Substitutions in a minibinder against a ParB/Sulfiredoxin domain-containing protein

The target was a ParB/Sulfiredoxin domain-containing protein from Candidatus Bathyarchaeota archaeon.

Target sequence: MRLAHRIPLGDVALEIALIPTGRLRLHEETIPELTEEIASSIEREKVLKNPIMVDKSSYVVLDGMHRVEAAKRVGCGRVPACLVDYFHPAVKVGVWYRAIDGESLTETVEALASKLKLRLRESSLRGAEEALSRGLASASFLTKGKCFIVEGKGGLKEAYRIVKLLEEGLVKVGKKVGYETEVDAKNKLLHGKVKMVMAVPPVKKEDVVSFGLSGSPFPHKVTRHVVPARPMRVNAPLSLLKDKSLSLEEASALLAKSLSGRRVRRIPPGSMFEGRRYEEEIFLFE

Starting binder sequence: GSEEHRAIARALEEVADALLKKVMIPLMKRATDLYKALQSGKVSGKEKAEIRRAIEETSEALMELYEEFAAIYKVINAHERAAEEEDRRRRQ

Co-folded model of the target and the binder:
Amino acid sequence: MRLAHRIPLGDVALEIALIPTGRLRLHEETIPELTEEIASSIEREKVLKNPIMVDKSSYVVLDGMHRVEAAKRVGCGRVPACLVDYFHPAVKVGVWYRAIDGESLTETVEALASKLKLRLRESSLRGAEEALSRGLASASFLTKGKCFIVEGKGGLKEAYRIVKLLEEGLVKVGKKVGYETEVDAKNKLLHGKVKMVMAVPPVKKEDVVSFGLSGSPFPHKVTRHVVPARPMRVNAPLSLLKDKSLSLEEASALLAKSLSGRRVRRIPPGSMFEGRRYEEEIFLFE
Amino acid sequence: GSEEHRAIARALEEVADALLKKVMIPLMKRATDLYKALQSGKVSGKEKAEIRRAIEETSEALMELYEEFAAIYKVINAHERAAEEEDRRRRQ
């Protein structure tokens, strides 16, 4: 495999390469409307700006799954990727807790659970979190008062099917649902910024690889990945990604030439970039 | 019936899990270790060629294992769908 660019970072590196779209394995479902929006943006701008984040060994996509589907939709046979060693300790995987606000939340959850024939049990905060980590809960609802366990022993796939149904039910009846890290969701609950949190089962790196390879992906918005750093604005030309007359090696060499003439600016961890906060350092190609 | 399909799916999930954890992930880590050795600058040209060959052999083995893993899941998914169809018919 020919690299287009390499940025050393101590005992890891950011390795930018073009990857055939057919080799990529998605571990989460994509939303068609968002895919279409991204596809339209790529066609209008004539570039795919930011490489997807991909495990070097399995080709499971860690971040950028909508960009992969969008690229396929516009006719790209290859996409720019940042390859990482997924099992390196510097790569972290967490989950998105759901921060829920609105009126009558407990009554709403009880009604949804009844409709879905799910068993709710009251619990302490510790009990609710422990049940999730032990695979005995599909979800837990946390409030400043009591917590509730959605009992479930069906494994991770079944648990996230149930999470999806509960989330959809809450949205359908007008409740506000946001996505937060585990820590931020609990902090918002503690400080009264939201009234309820849906805590969800933990996901390990092994689970991500399994779901990506199995053809049975997670629902949308389950995993949250933190990688060693992120290259941004690689700006791979759309014509380069679509040109079937070029071999992968030829296309990679052209991208490498484009990048070699560009300056790279480092943006510190925790910065806002393109409307999103990144925990990672950004290597911005200019 | 449905119970038999689900029992088969669960048994195959255990096989797939063992394949992933006991074989595939260790090979992924081996490939990574070989790649780090190649990048270290501590190896001669002859040693680099040997390491590159080992990486290629490990990568080929992994590609076969990914196909085996996916094939097991095709069977799992078929049994899960069959169980759902049986349940749906019984409710009618």

All structures and binding outcomes described here were predicted by a model, and none was measured.

1. The first candidate carried M63Y, which sharply lowered predicted affinity relative to the starting design, the initial baseline. Met63, on binder helix 2, had only grazed target Arg23, and the tyrosine found no steady partner. Binder Glu67 gained a salt bridge to target Arg25, while binder Leu20 lost its contact with target Glu206. A rigid ring may have fitted this spot less well than flexible methionine. The baseline was kept.

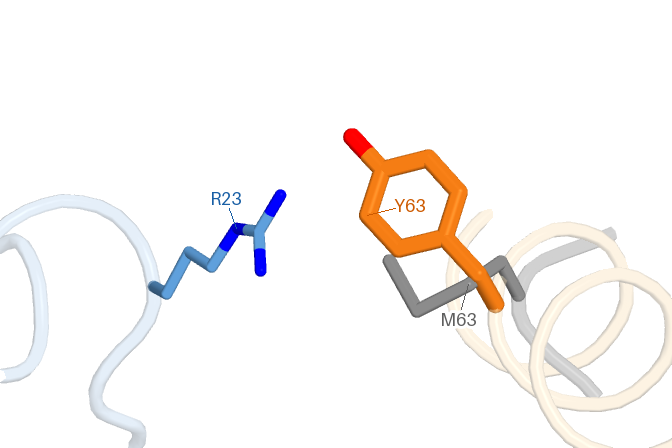
M63Y beside target Arg23, with the old side chain in gray, the new one in orange and the target in blue. Throughout, dashed lines are the polar contacts of just the one model drawn; the text goes by what most predictions agree on, which may be fewer bonds.

2. The effect of L20N with E80D on predicted binding was strongly detrimental. In the baseline, binder Leu20 lay against target Glu206 and Ser210, and binder Glu80 formed a salt bridge with target Lys157. The candidate could not be placed on the target with confidence. Making a packing residue polar was a plausible cause, but this could not be separated from shortening the acid. Neither substitution was retained.

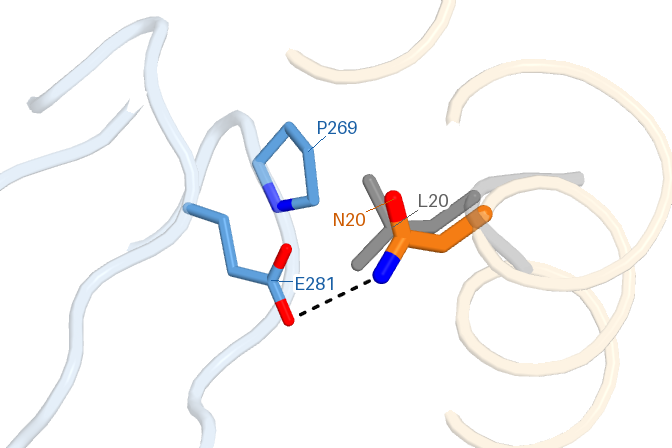
L20N with target Pro269 and Glu281, the baseline binder superimposed on the candidate's pose.

3. A70W made modelled binding much weaker and was dropped. Ala70, on binder helix 2, had been in marginal contact with target Leu213, and with tryptophan no reliable binding arrangement emerged. There was probably too little room for an indole where a methyl group had sat.

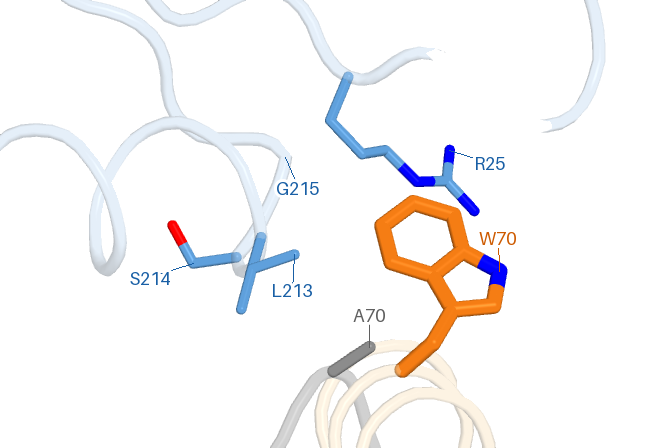
A70W among target Arg25, Leu213, Ser214 and Gly215.

4. When Y73L was introduced, binding was predicted to weaken. The binder's leucine rested against target Ser214 as the tyrosine had, but the binder as a whole took a different pose. The broad aromatic ring may have helped set the position of helix 2, and Tyr73 stayed in the baseline.

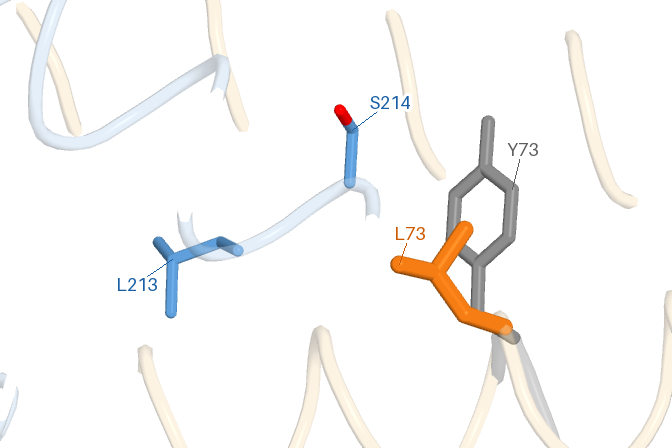
Y73L near target Leu213 and Ser214, with the baseline binder overlaid on the new pose.

5. K36R pushed predicted binding essentially nowhere. Binder Lys36 had only brushed target Asp11 and His88, whereas the arginine formed a salt bridge with target Asp85. Meanwhile, binder Leu20 lost its contact with target Glu206. The new charge pair brought no net benefit, perhaps because surface salt bridges compete with water, and the baseline was unchanged.

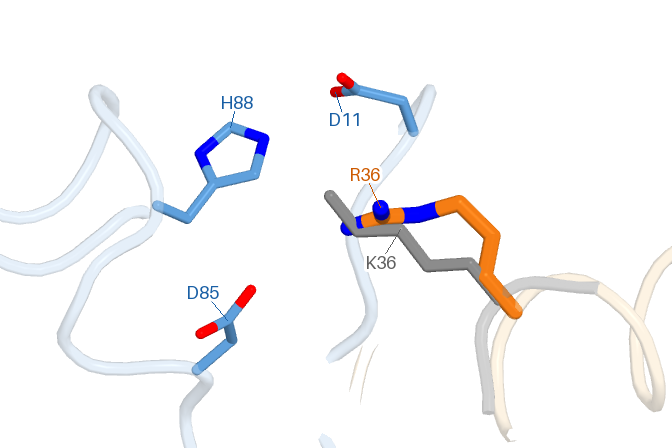
K36R with target Asp11, Asp85 and His88.

6. The next candidate carried T58I, which raised predicted affinity. Neither threonine nor isoleucine at this helix 2 position had a steady target contact, and binder Leu20 again lost its contact with target Glu206, so the contacts did not explain the gain. Isoleucine is more hydrophobic and suits a helix better than threonine, which might have steadied the binder itself. This candidate became the baseline.

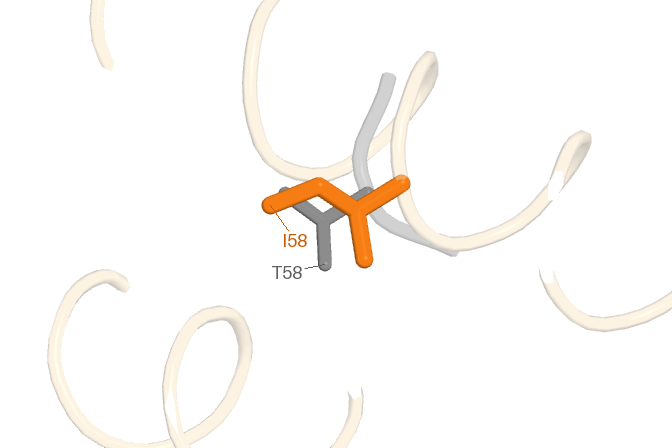
T58I on binder helix 2, with no target residue near enough to draw.

7. The combined effect of D33N and E80L on computed binding was favorable. Binder position 33 had no steady target contact before or after, and Leu80 gave up the salt bridge to target Lys157 without finding another partner. That bridge was evidently dispensable in this candidate. Removing two negative charges or adding a good helix former may have helped, but neither substitution could be credited alone. Both joined T58I in the baseline.

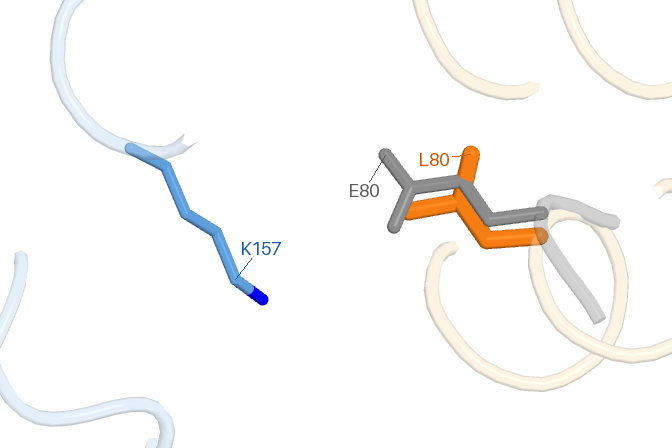
E80L shown with target Lys157.

8. M24Q with K29Y made predicted binding much weaker. Binder position 24 exchanged a faint contact with target Leu213 for an equally faint one with Val209. Binder Lys29 had lain against target Phe87, whereas Tyr29 hydrogen-bonded to target Glu206, and the binder sat in a different pose. The new bond apparently did not compensate for leaving the earlier arrangement, though either substitution could have caused the move. The pair was discarded.

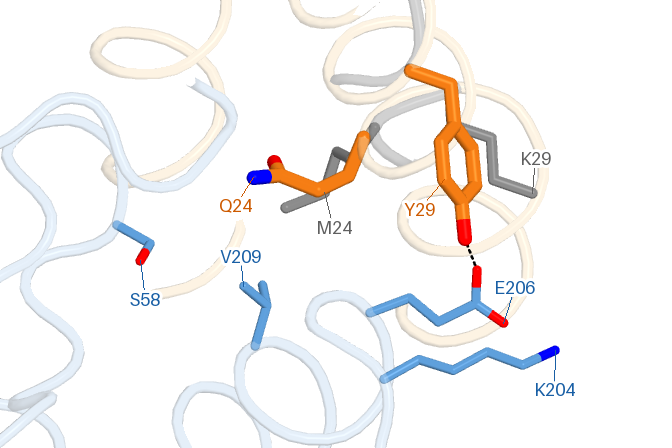
K29Y and M24Q with target Ser58, Lys204, Glu206 and Val209, the baseline binder superimposed on the new pose.

9. When L20K and F69R were introduced, modelled binding weakened severely. In the baseline, binder Leu20 contacted target Glu206 and Ser210, and binder Phe69 covered Ser210, Leu213 and Ser214 on the same target helix. The candidate had no dependable placement. Burying charged groups in place of these hydrophobic side chains was probably too costly, even with an acidic target residue nearby. The baseline stood.

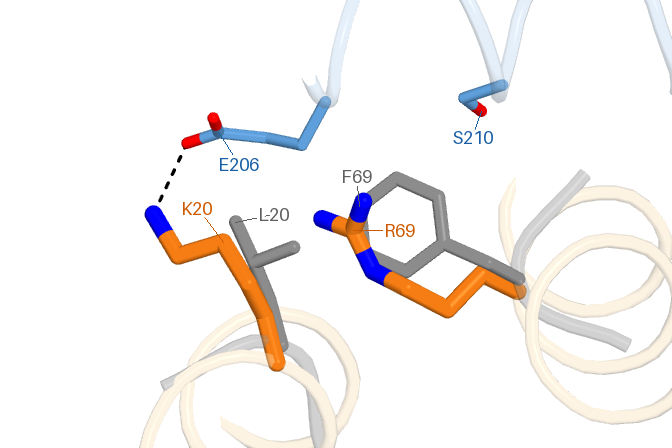
L20K and F69R with target Glu206 and Ser210, the baseline binder overlaid on the candidate's pose.

10. T32Y with Y66Q pushed predicted binding steeply downward. Binder Tyr32 kept the contact that threonine had made with target Asp85. Binder Tyr66 had hydrogen-bonded to the backbone of target Ser57 and packed against Ser58 and Leu213, but glutamine retained only the Leu213 contact. The baseline's salt bridge from binder Lys36 to target Asp85 also disappeared. Losing a ring that linked a target loop and helix may have mattered, as may the added bulk at position 32. Neither was kept.

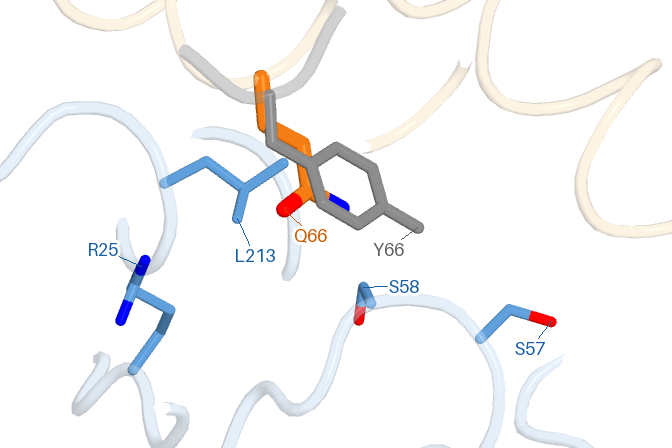
Y66Q among target Arg25, Ser57, Ser58 and Leu213.

11. A candidate combining Y66S and Y73Q had lower predicted affinity and was set aside. Binder Ser66 lost the contacts with target Ser57 and Ser58 and scarcely reached Leu213, while binder Gln73 still met target Ser214. On binder helix 1, Ile25 and Met28 gained contact with target Val209, and Met28 also with target Phe87. However, binder Lys21 parted from target Glu206, and binder Tyr35 from target Glu15. The extra hydrophobic packing seemed insufficient to offset these losses.

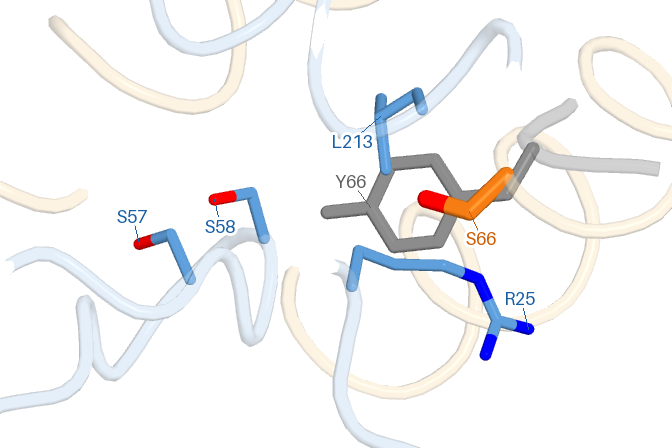
Y66S among target Arg25, Ser57, Ser58 and Leu213.

12. The effect of I25L on computed binding was about neutral. Leucine sat against target Phe87 and Glu206 just as isoleucine had, although binder Lys21 lost contact with that glutamate and binder Lys29 with that phenylalanine. The site appeared to accept either aliphatic isomer, and the baseline retained Ile25.

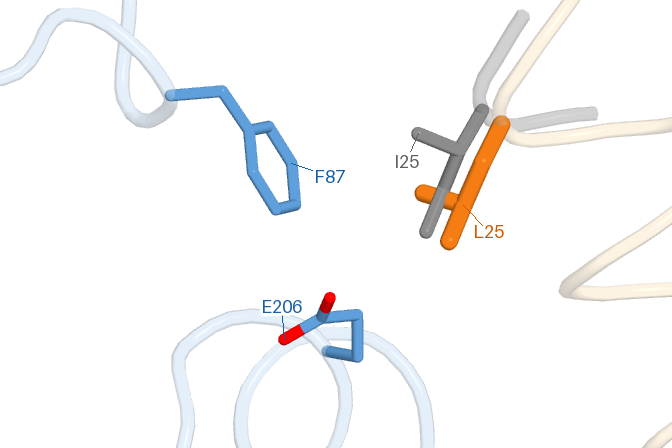
I25L beside target Phe87 and Glu206.

13. L20K with N77D made predicted binding far weaker. The substitutions replaced the leucine lying against target Glu206 and Ser210 and the asparagine that hydrogen-bonded to target Ser216, and the resulting pose was too uncertain to interpret. Every candidate with a polar or charged residue at binder position 20 had behaved this way, suggesting a need for hydrophobic packing there, although each carried a second substitution. The baseline was kept.

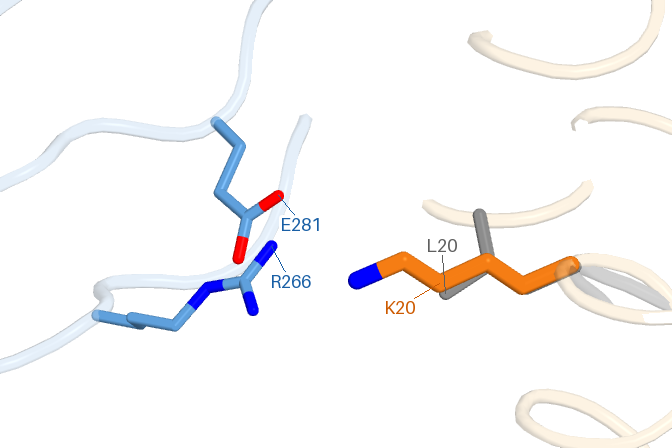
L20K with target Arg266 and Glu281, the baseline binder superimposed on the new pose.

14. When K36H and Y73K were introduced, binding was predicted to weaken greatly. Binder Lys36 had formed a salt bridge with target Asp85, but the shorter, mostly uncharged histidine only skimmed Asp11, Asp85 and His88. Binder Lys73 stayed against target Ser214. The pose shifted, separating binder Lys21 from target Glu206 and binder Tyr35 from target Glu15. Since Y73L alone had also altered the pose, the lost salt bridge may have been only part of the cause. Both substitutions were dropped.

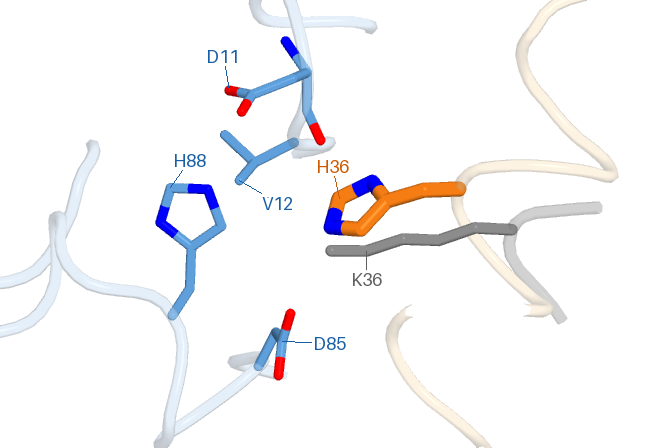
K36H with target Asp11, Val12, Asp85 and His88.

15. K29I with M63D drove modelled binding sharply downward and was not carried forward. Binder Ile29 hardly reached target Phe87, against which the longer lysine had rested. Binder Asp63 lost methionine's light contact with target Arg23, despite having a complementary charge. Both replacements tried for Met63 had accompanied large losses, so methionine may have mattered more than its slight contact suggested, though K29I could also have been responsible here.

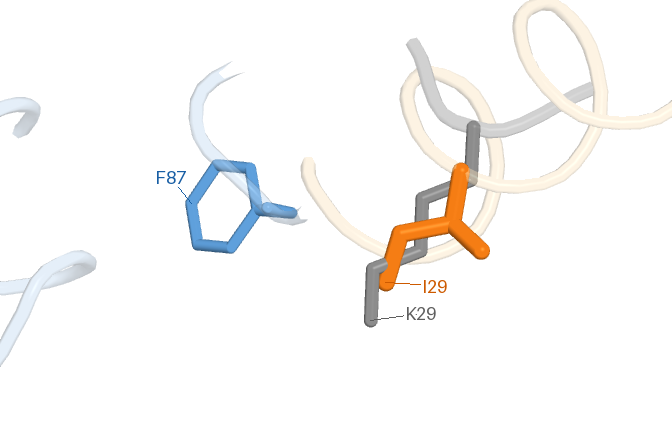
K29I beside target Phe87.

16. A candidate with M24I and Y35Q kept predicted affinity about unchanged. Binder Ile24 lost the faint contact with target Leu213. Binder Tyr35 had packed against and hydrogen-bonded to target Glu15 and Lys56, whereas glutamine only grazed Lys56. Binder Lys21 and Lys36 also lost their target partners, Glu206 and Asp85. New packing of binder Met28 against target Phe87 and binder Tyr66 against target Arg25 may have compensated. The baseline stood.

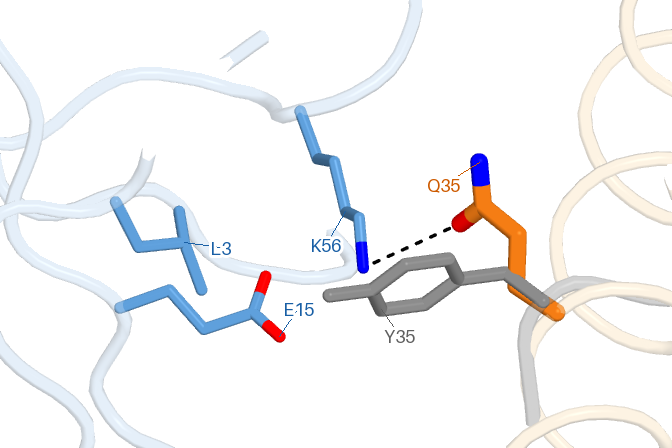
Y35Q with target Leu3, Glu15 and Lys56.

The best design overall was candidate 7, carrying D33N, T58I and E80L. Its predicted binding was far better than that of the starting design, and its interface was modelled with confidence, although none of the three new side chains had a steady target contact.

Final binder sequence: GSEEHRAIARALEEVADALLKKVMIPLMKRATNLYKALQSGKVSGKEKAEIRRAIEEISEALMELYEEFAAIYKVINAHLRAAEEEDRRRRQ

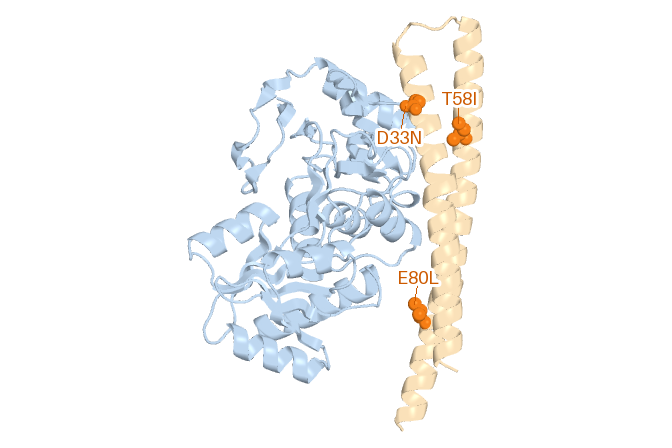
The final complex, with the target in pale blue, the binder in pale orange and the side chains from D33N, T58I and E80L as orange spheres.

The predictions favored hydrophobic and aromatic side chains along the target helix bearing Glu206, Ser210, Leu213 and Ser214. The binder supplied these through Leu20, isoleucine or leucine at position 25, Phe69 and Tyr73, with a small residue at position 70. Binder Tyr66 bridged that helix and the target loop at Ser57 and Ser58, and the amide of binder Asn77 hydrogen-bonded to target Ser216. On binder helix 1, Lys21, Met28, Lys29 and Thr32 lay against target Glu206, Ser57, Phe87 and Asp85, respectively. Either lysine or arginine at binder position 36 could pair with target Asp85, while binder Tyr35, despite its hydrogen bonds, was replaceable by glutamine alongside M24I.

The predictions disfavored tryptophan at binder position 70, tyrosine at 63 and leucine at 73. Less certainly, because the substitutions came in pairs, they disfavored polar or charged residues at 20 and 69, loss of the ring at 66, and replacement of the long lysine at 29. Salt bridges were a poor guide to predicted affinity, and the favored designs kept the packing residues intact while changing positions outside that surface.